Q: What is the target?

A: It is coenzyme PQQ synthesis protein D (PqqD) from Bacillota, or possibly one domain of it. The binder is a 120-residue nanobody, numbered sequentially along its chain.

Q: The target sequence is: MKIKEGLILRNIAGSTVVVSTGEASLDFYGMIKLNQTGKVVWEGIDKGLSEKEIVLKLLDEYDVEKDIIESDVHNMINQMYEAGFLVDE

The starting nanobody is: EVQLVESGGGLVQPGGSLRLSCTTSTSGLYLLEMGWYRQAPGKQRELVASINTIGNADYADSMKGRFTISRDNARNTVFLEMNNLTTEDTAVYYCNAEYLDDDEDIYDYWGQGTQVTVSS

Where is the site?

A: On the target, it spans strand residues Arg10, Ile12 and Ser15, loop residues Ala13, Gly30 through Asn35 and Phe85, and helical Met76, Gln79 and Ala83. Every structure is computed, and each effect reflects a model's rating of the interface rather than a measurement. Each mutant is compared with the parent sequence, the best design up to that point.

Q: What do glutamate 33 to aspartate in CDR1 and asparagine 52 to isoleucine in CDR2 do?

A: They are predicted to be severely damaging. In the parent, Glu33 forms a salt bridge with target Lys33, and Asn52 hydrogen-bonds to that lysine's backbone. Isoleucine's side chain cannot make such a bond, which may matter, but the mutant has no reliable pose and the two effects cannot be separated.

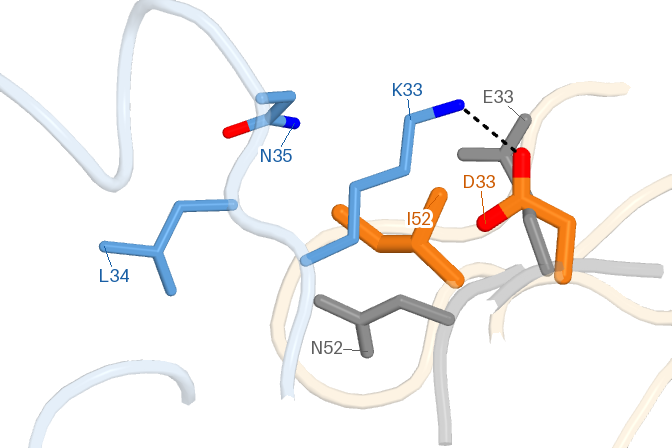
Asparagine 52 to isoleucine and glutamate 33 to aspartate near target Lys33, Leu34 and Asn35, with old side chains gray, new ones orange and target residues blue. In every panel, a dashed line is a polar contact in that particular model; the discussion ignores those that don't recur across predictions.

Q: What about tyrosine 30 to arginine in CDR1 with glutamate 104 to arginine in CDR3?

A: This mutant is less likely to bind, by the model, and its placement is uncertain. The parent's Tyr30 rests against target Gly30, while Glu104 pairs with target Arg10 and touches Ile12. A positive charge facing Arg10 could replace attraction with repulsion.

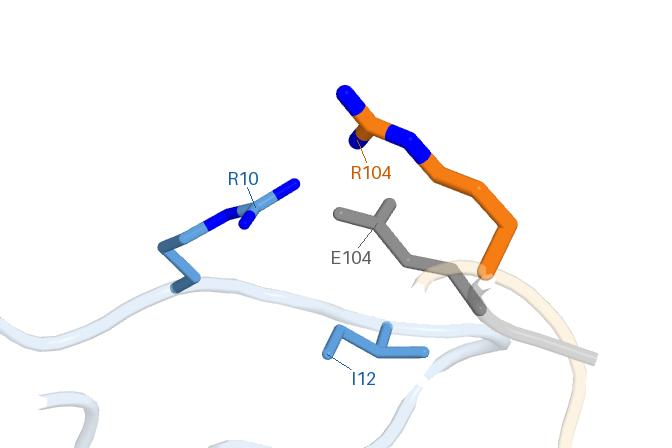
Glutamate 104 to arginine beside target Arg10 and Ile12.

Q: And glutamate 33 to lysine with asparagine 56 to glutamine, in CDR2?

A: The pair is predicted to destabilize the complex greatly, leaving no dependable pose. The new lysine would face target Lys33 with a like charge. Binder Asn56 touches target Met76 and hydrogen-bonds to Gln79, and the longer glutamine may fit poorly there. Either could be responsible.

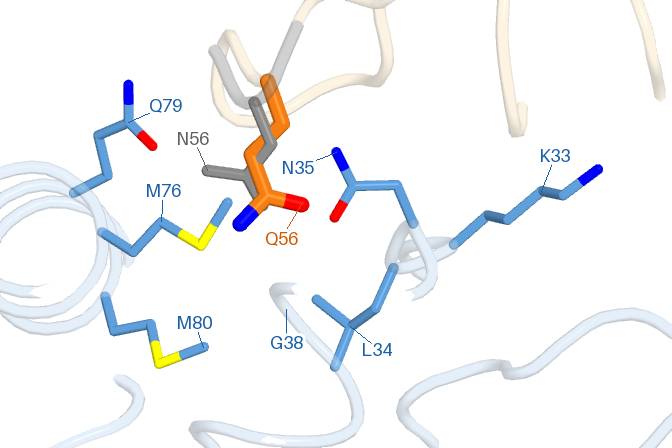
Asparagine 56 to glutamine among target Asn35, Met76 and Gln79.

Q: How does leucine 32 to isoleucine in CDR1 fare with aspartate 58 to glycine in CDR2?

A: It is far inferior by the score, and the model cannot place it confidently. Binder Leu32 lies against target Met31 and Lys33, where earlier branching might alter the fit. Glycine also removes the side chain with which Asp58 touches and hydrogen-bonds to target Asn35.

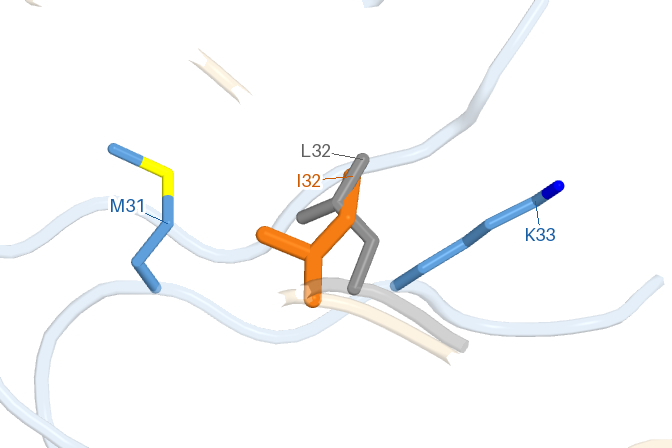
Leucine 32 to isoleucine beside target Met31 and Lys33.

Q: What does asparagine 56 to threonine do?

A: It is predicted to be advantageous, and this mutant becomes the parent sequence. Threonine keeps both the contact with target Met76 and the hydrogen bond to Gln79, while binder Leu32 loses touch with target Lys33. The contacts do not explain the gain, though a compact side chain with both a methyl and a hydroxyl plausibly suits this mixed surface.

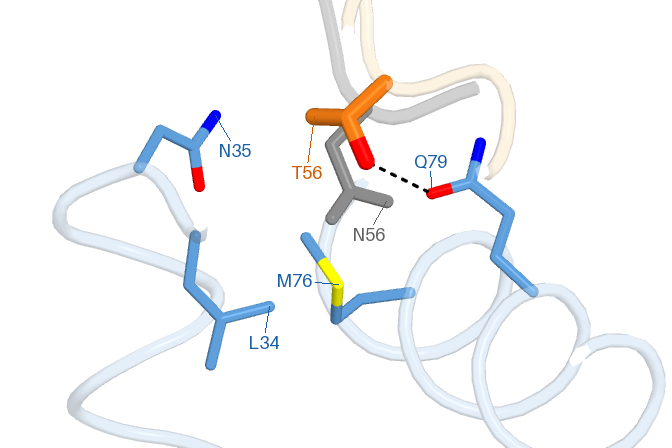
Asparagine 56 to threonine near target Asn35, Met76 and Gln79.

Q: What follows from threonine 53 to leucine in CDR2 with glutamate 104 to phenylalanine?

A: The model makes binding less likely. Binder Thr53 only grazes target Ile32, whereas leucine sits against it. Phenylalanine touches target Ile12 and Met31 but gives up the salt bridge to Arg10. The added nonpolar contact apparently does not pay for what is lost.

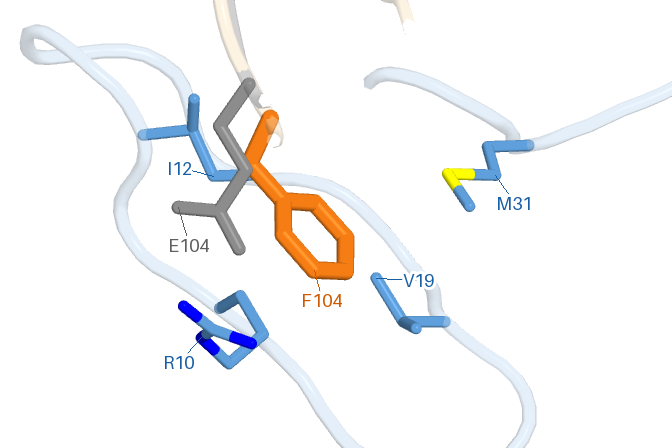
Glutamate 104 to phenylalanine near target Arg10, Ile12 and Met31.

Q: And leucine 32 to tyrosine with leucine 100 to methionine, in CDR3?

A: A large destabilization is predicted, with no trustworthy pose. Both parent leucines touch target Met31, and Leu100 also meets Ile12. A bulky ring or a more flexible chain could disturb this hydrophobic cluster.

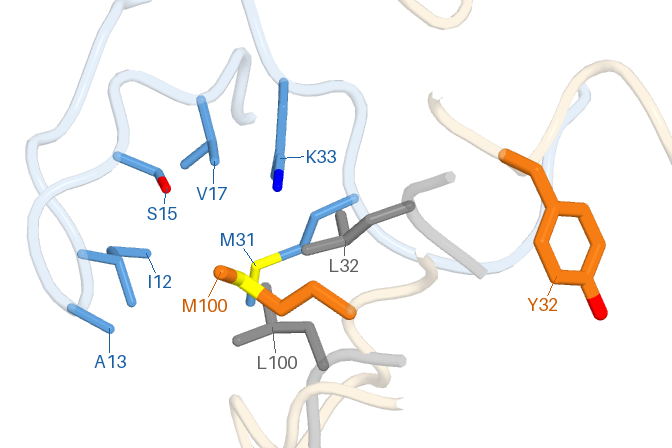
Leucine 100 to methionine and leucine 32 to tyrosine near target Ile12, Met31 and Lys33.

Q: What about leucine 32 to asparagine with isoleucine 106 to tyrosine, in CDR3?

A: This mutant is much less likely to bind, by the model, and no pose is convincing. Asparagine would bring a polar amide to target Met31, and tyrosine adds bulk where binder Ile106 meets target Ala13. The surface may prefer the leucine, but position 32 never changes alone.

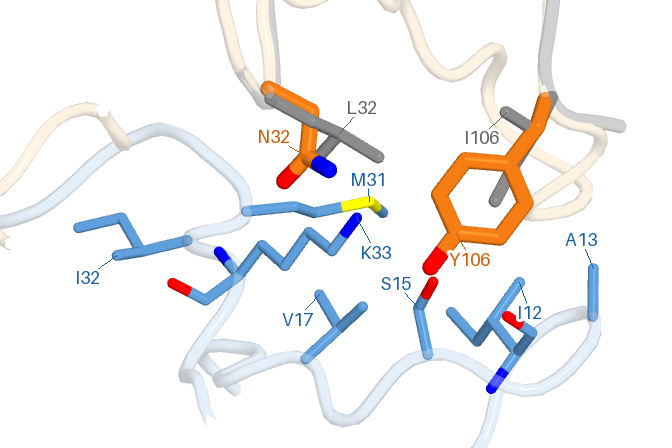
Isoleucine 106 to tyrosine and leucine 32 to asparagine, laid onto the parent's pose near target Ala13, Met31 and Lys33.

Q: How do tyrosine 30 to phenylalanine and glycine 55 to leucine, in CDR2, compare with the parent?

A: Together they are inferior by the score. Phenylalanine keeps the contact with target Gly30 and adds Met31, and leucine preserves the backbone hydrogen bond from position 55 to target Gln79. Lost contacts therefore offer no explanation. The loop might need glycine's backbone freedom.

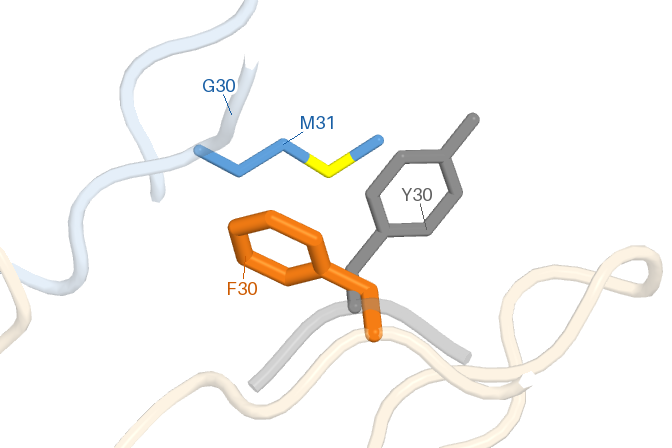
Tyrosine 30 to phenylalanine beside target Gly30 and Met31.

Q: What does threonine 56 to glycine do?

A: It is predicted to be highly damaging. The contact with target Met76 and the hydrogen bond to Gln79 both disappear, leaving only a faint touch on Gln79. Asparagine and threonine each make both interactions, so this position appears to need a side chain that can supply them.

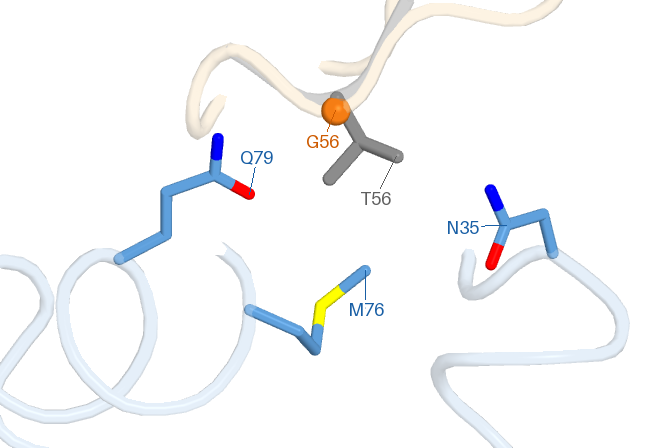
Threonine 56 to glycine near target Asn35, Met76 and Gln79.

Q: And glutamate 33 to leucine with isoleucine 106 to leucine?

A: The pair is predicted to stabilize the complex, and joins Thr56 in the parent sequence. Yet binder Leu33 gives up the salt bridge and only brushes target Lys33, while Leu106 hardly reaches target Ala13. These reduced contacts do not account for the gain, and neither substitution can be credited separately. The bridge appears dispensable, perhaps because binder Glu98 also pairs with that lysine.

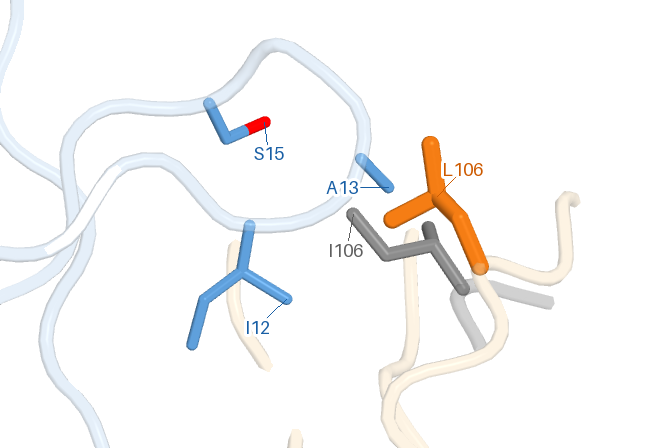
Isoleucine 106 to leucine near target Ile12, Ala13 and Ser15.

Q: What does glutamate 104 to phenylalanine do by itself?

A: By the score, it is inferior. The ring touches target Arg10, Ile12 and Met31, and binder Leu100 gains a contact with target Val17, but the salt bridge is gone. This suggests that the charge pair with Arg10 is worth more than extra packing.

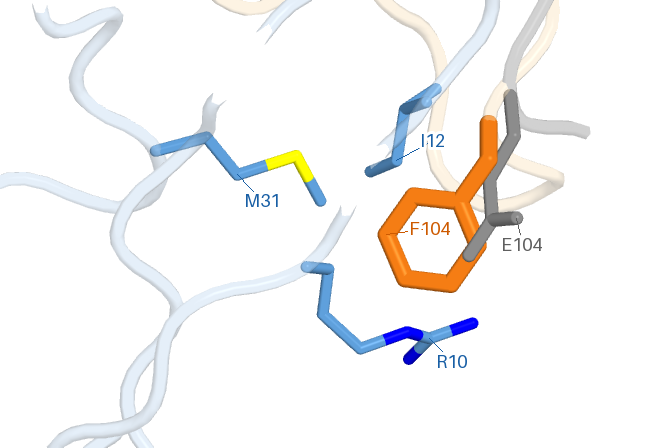
Glutamate 104 to phenylalanine beside target Arg10, Ile12 and Met31.

Q: And threonine 53 to leucine by itself?

A: It is predicted to destabilize the complex sharply. A marginal contact with target Ile32 becomes a fuller one, which leaves the loss unexplained. The larger side chain might shift CDR2, where neighboring residues make several hydrogen bonds to the target.

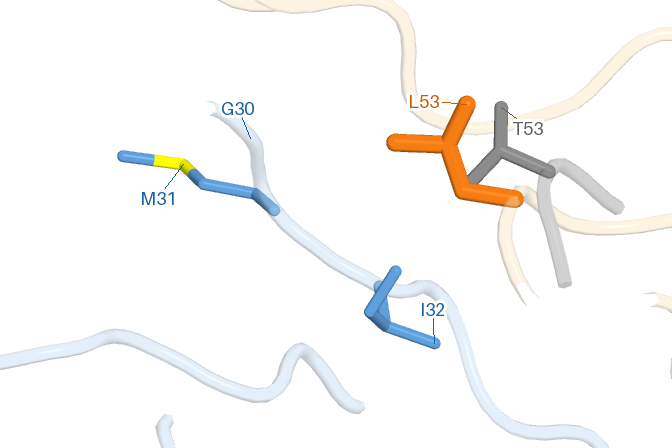
Threonine 53 to leucine near target Gly30, Met31 and Ile32.

Q: What about leucine 33 to lysine with asparagine 52 to aspartate?

A: Binding becomes far less likely, by the model, and the pose is unresolved. The new lysine would again bring positive charge toward target Lys33, which binder Leu33 only skims. Aspartate resembles Asn52 in shape but lacks its hydrogen bond donor, so the link to the target backbone may be lost.

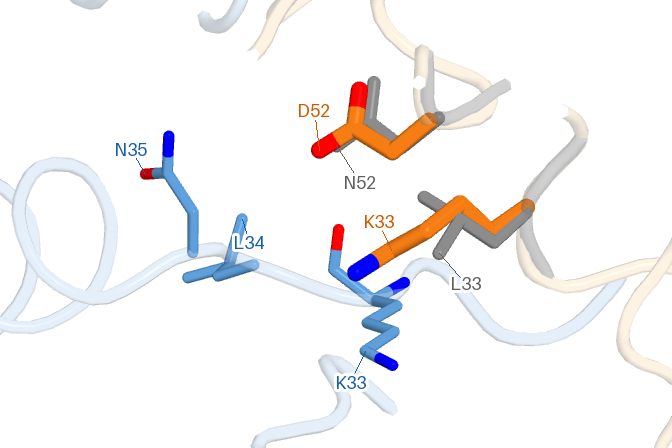
Asparagine 52 to aspartate and leucine 33 to lysine, laid onto the parent's pose near target Lys33, Leu34 and Asn35.

Q: What happens when threonine 53 to leucine and glutamate 104 to phenylalanine are combined in the present parent?

A: They are predicted to be damaging here too. Binder Leu53 meets target Ile32, and Phe104 touches target Ile12 and Met31 without a bridge to Arg10. The loss is smaller than with Leu53 alone, so the computed effects do not simply add.

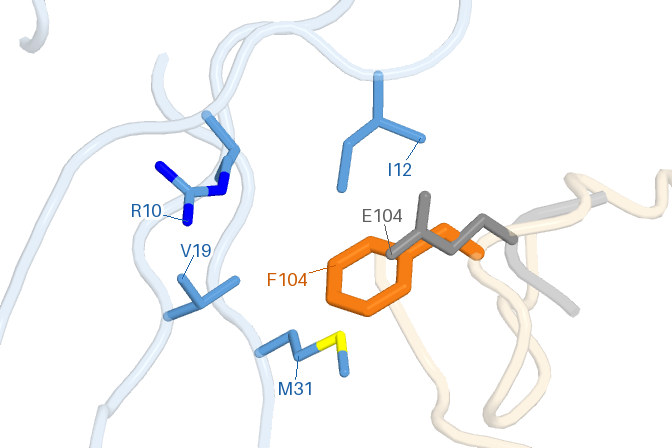
Glutamate 104 to phenylalanine among target Arg10, Ile12, Val19 and Met31.

Q: What does aspartate 105 to histidine in CDR3 do?

A: It is predicted to be tolerated, with essentially no change, and the parent stays as it is. Neither side chain makes a lasting contact with the target, which probably explains the indifference.

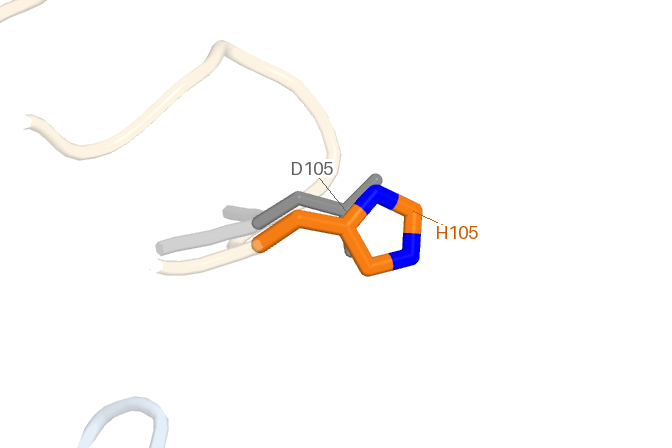
Aspartate 105 to histidine, with no target residue close enough to draw.

Q: And tyrosine 107 to glutamate, also in CDR3?

A: This mutant is inferior by the score. Neither residue touches the target consistently, so any cause is likely indirect. The ring may support the loop's shape, or another negative charge may unsettle an already acidic CDR3.

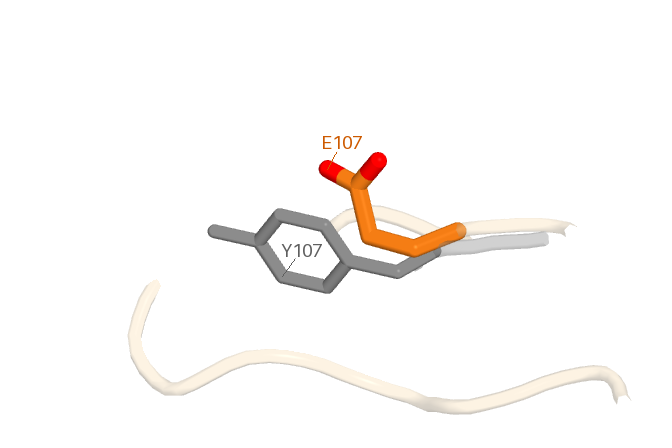
Tyrosine 107 to glutamate, with no target residue close enough to draw.

Q: How does aspartate 58 to glycine fare with glutamate 104 to asparagine?

A: The prediction is severe damage, and the model settles on no clear pose. Glycine removes the side chain that bonds to target Asn35, and neutral asparagine cannot form a salt bridge with target Arg10. Losing two separate polar anchors plausibly explains the result, though their shares are unknown.

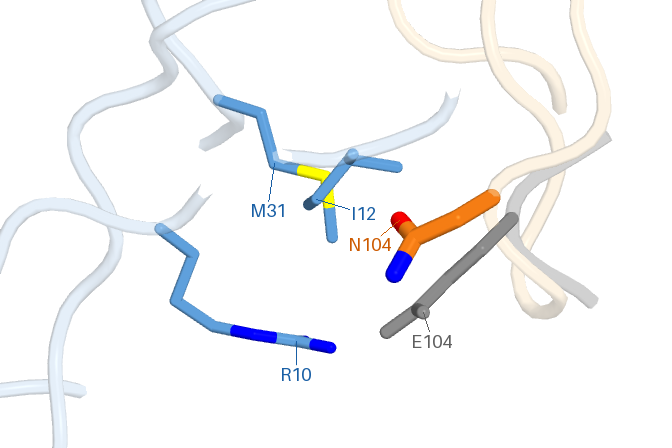
Glutamate 104 to asparagine, laid onto the parent's pose near target Arg10, Ile12 and Met31.

Q: Which design is best overall?

A: It carries asparagine 56 to threonine, glutamate 33 to leucine and isoleucine 106 to leucine. It is far superior to the start by the score, although its predicted interface is only moderately confident.

Its sequence is: EVQLVESGGGLVQPGGSLRLSCTTSTSGLYLLLMGWYRQAPGKQRELVASINTIGTADYADSMKGRFTISRDNARNTVFLEMNNLTTEDTAVYYCNAEYLDDDEDLYDYWGQGTQVTVSS

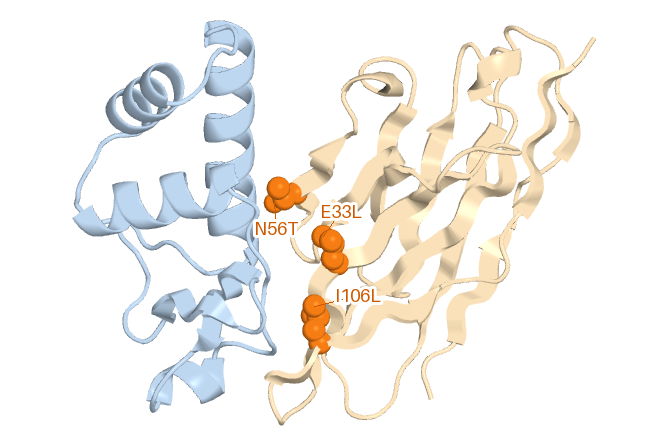
The whole final complex, with the target pale blue, the binder pale orange and side chains that differ from the start as orange spheres.

Q: What does this target want from a binder?

A: The predictions favor polar anchors around hydrophobic contacts. The clearest evidence is for a compact hydrogen-bonding side chain at binder position 56, threonine being the best tried, against target Met76 and Gln79, and for glutamate at 104 opposite target Arg10.

The modelled interface also uses binder Asn52 to reach the backbone of target Lys33, Glu98 to pair with its charge, Asp58 to bond to target Asn35, and the Gly55 backbone to bond to target Gln79. Binder Leu32 and Leu100 cover target Met31, with Leu100 also on Ile12, and binder Ile54 lies against target Ile32, Gln79, Ala83 and Phe85. These assignments are less certain, because those binder positions change only in pairs or not at all.

Leucines at binder positions 33 and 106 are favored together, and position 105 accepts histidine. The predictions argue against leucine at 53, glycine at 56, phenylalanine at 104 and glutamate at 107, and more tentatively against positive charges facing target Arg10 or Lys33. Extra contact alone does not make a design better here.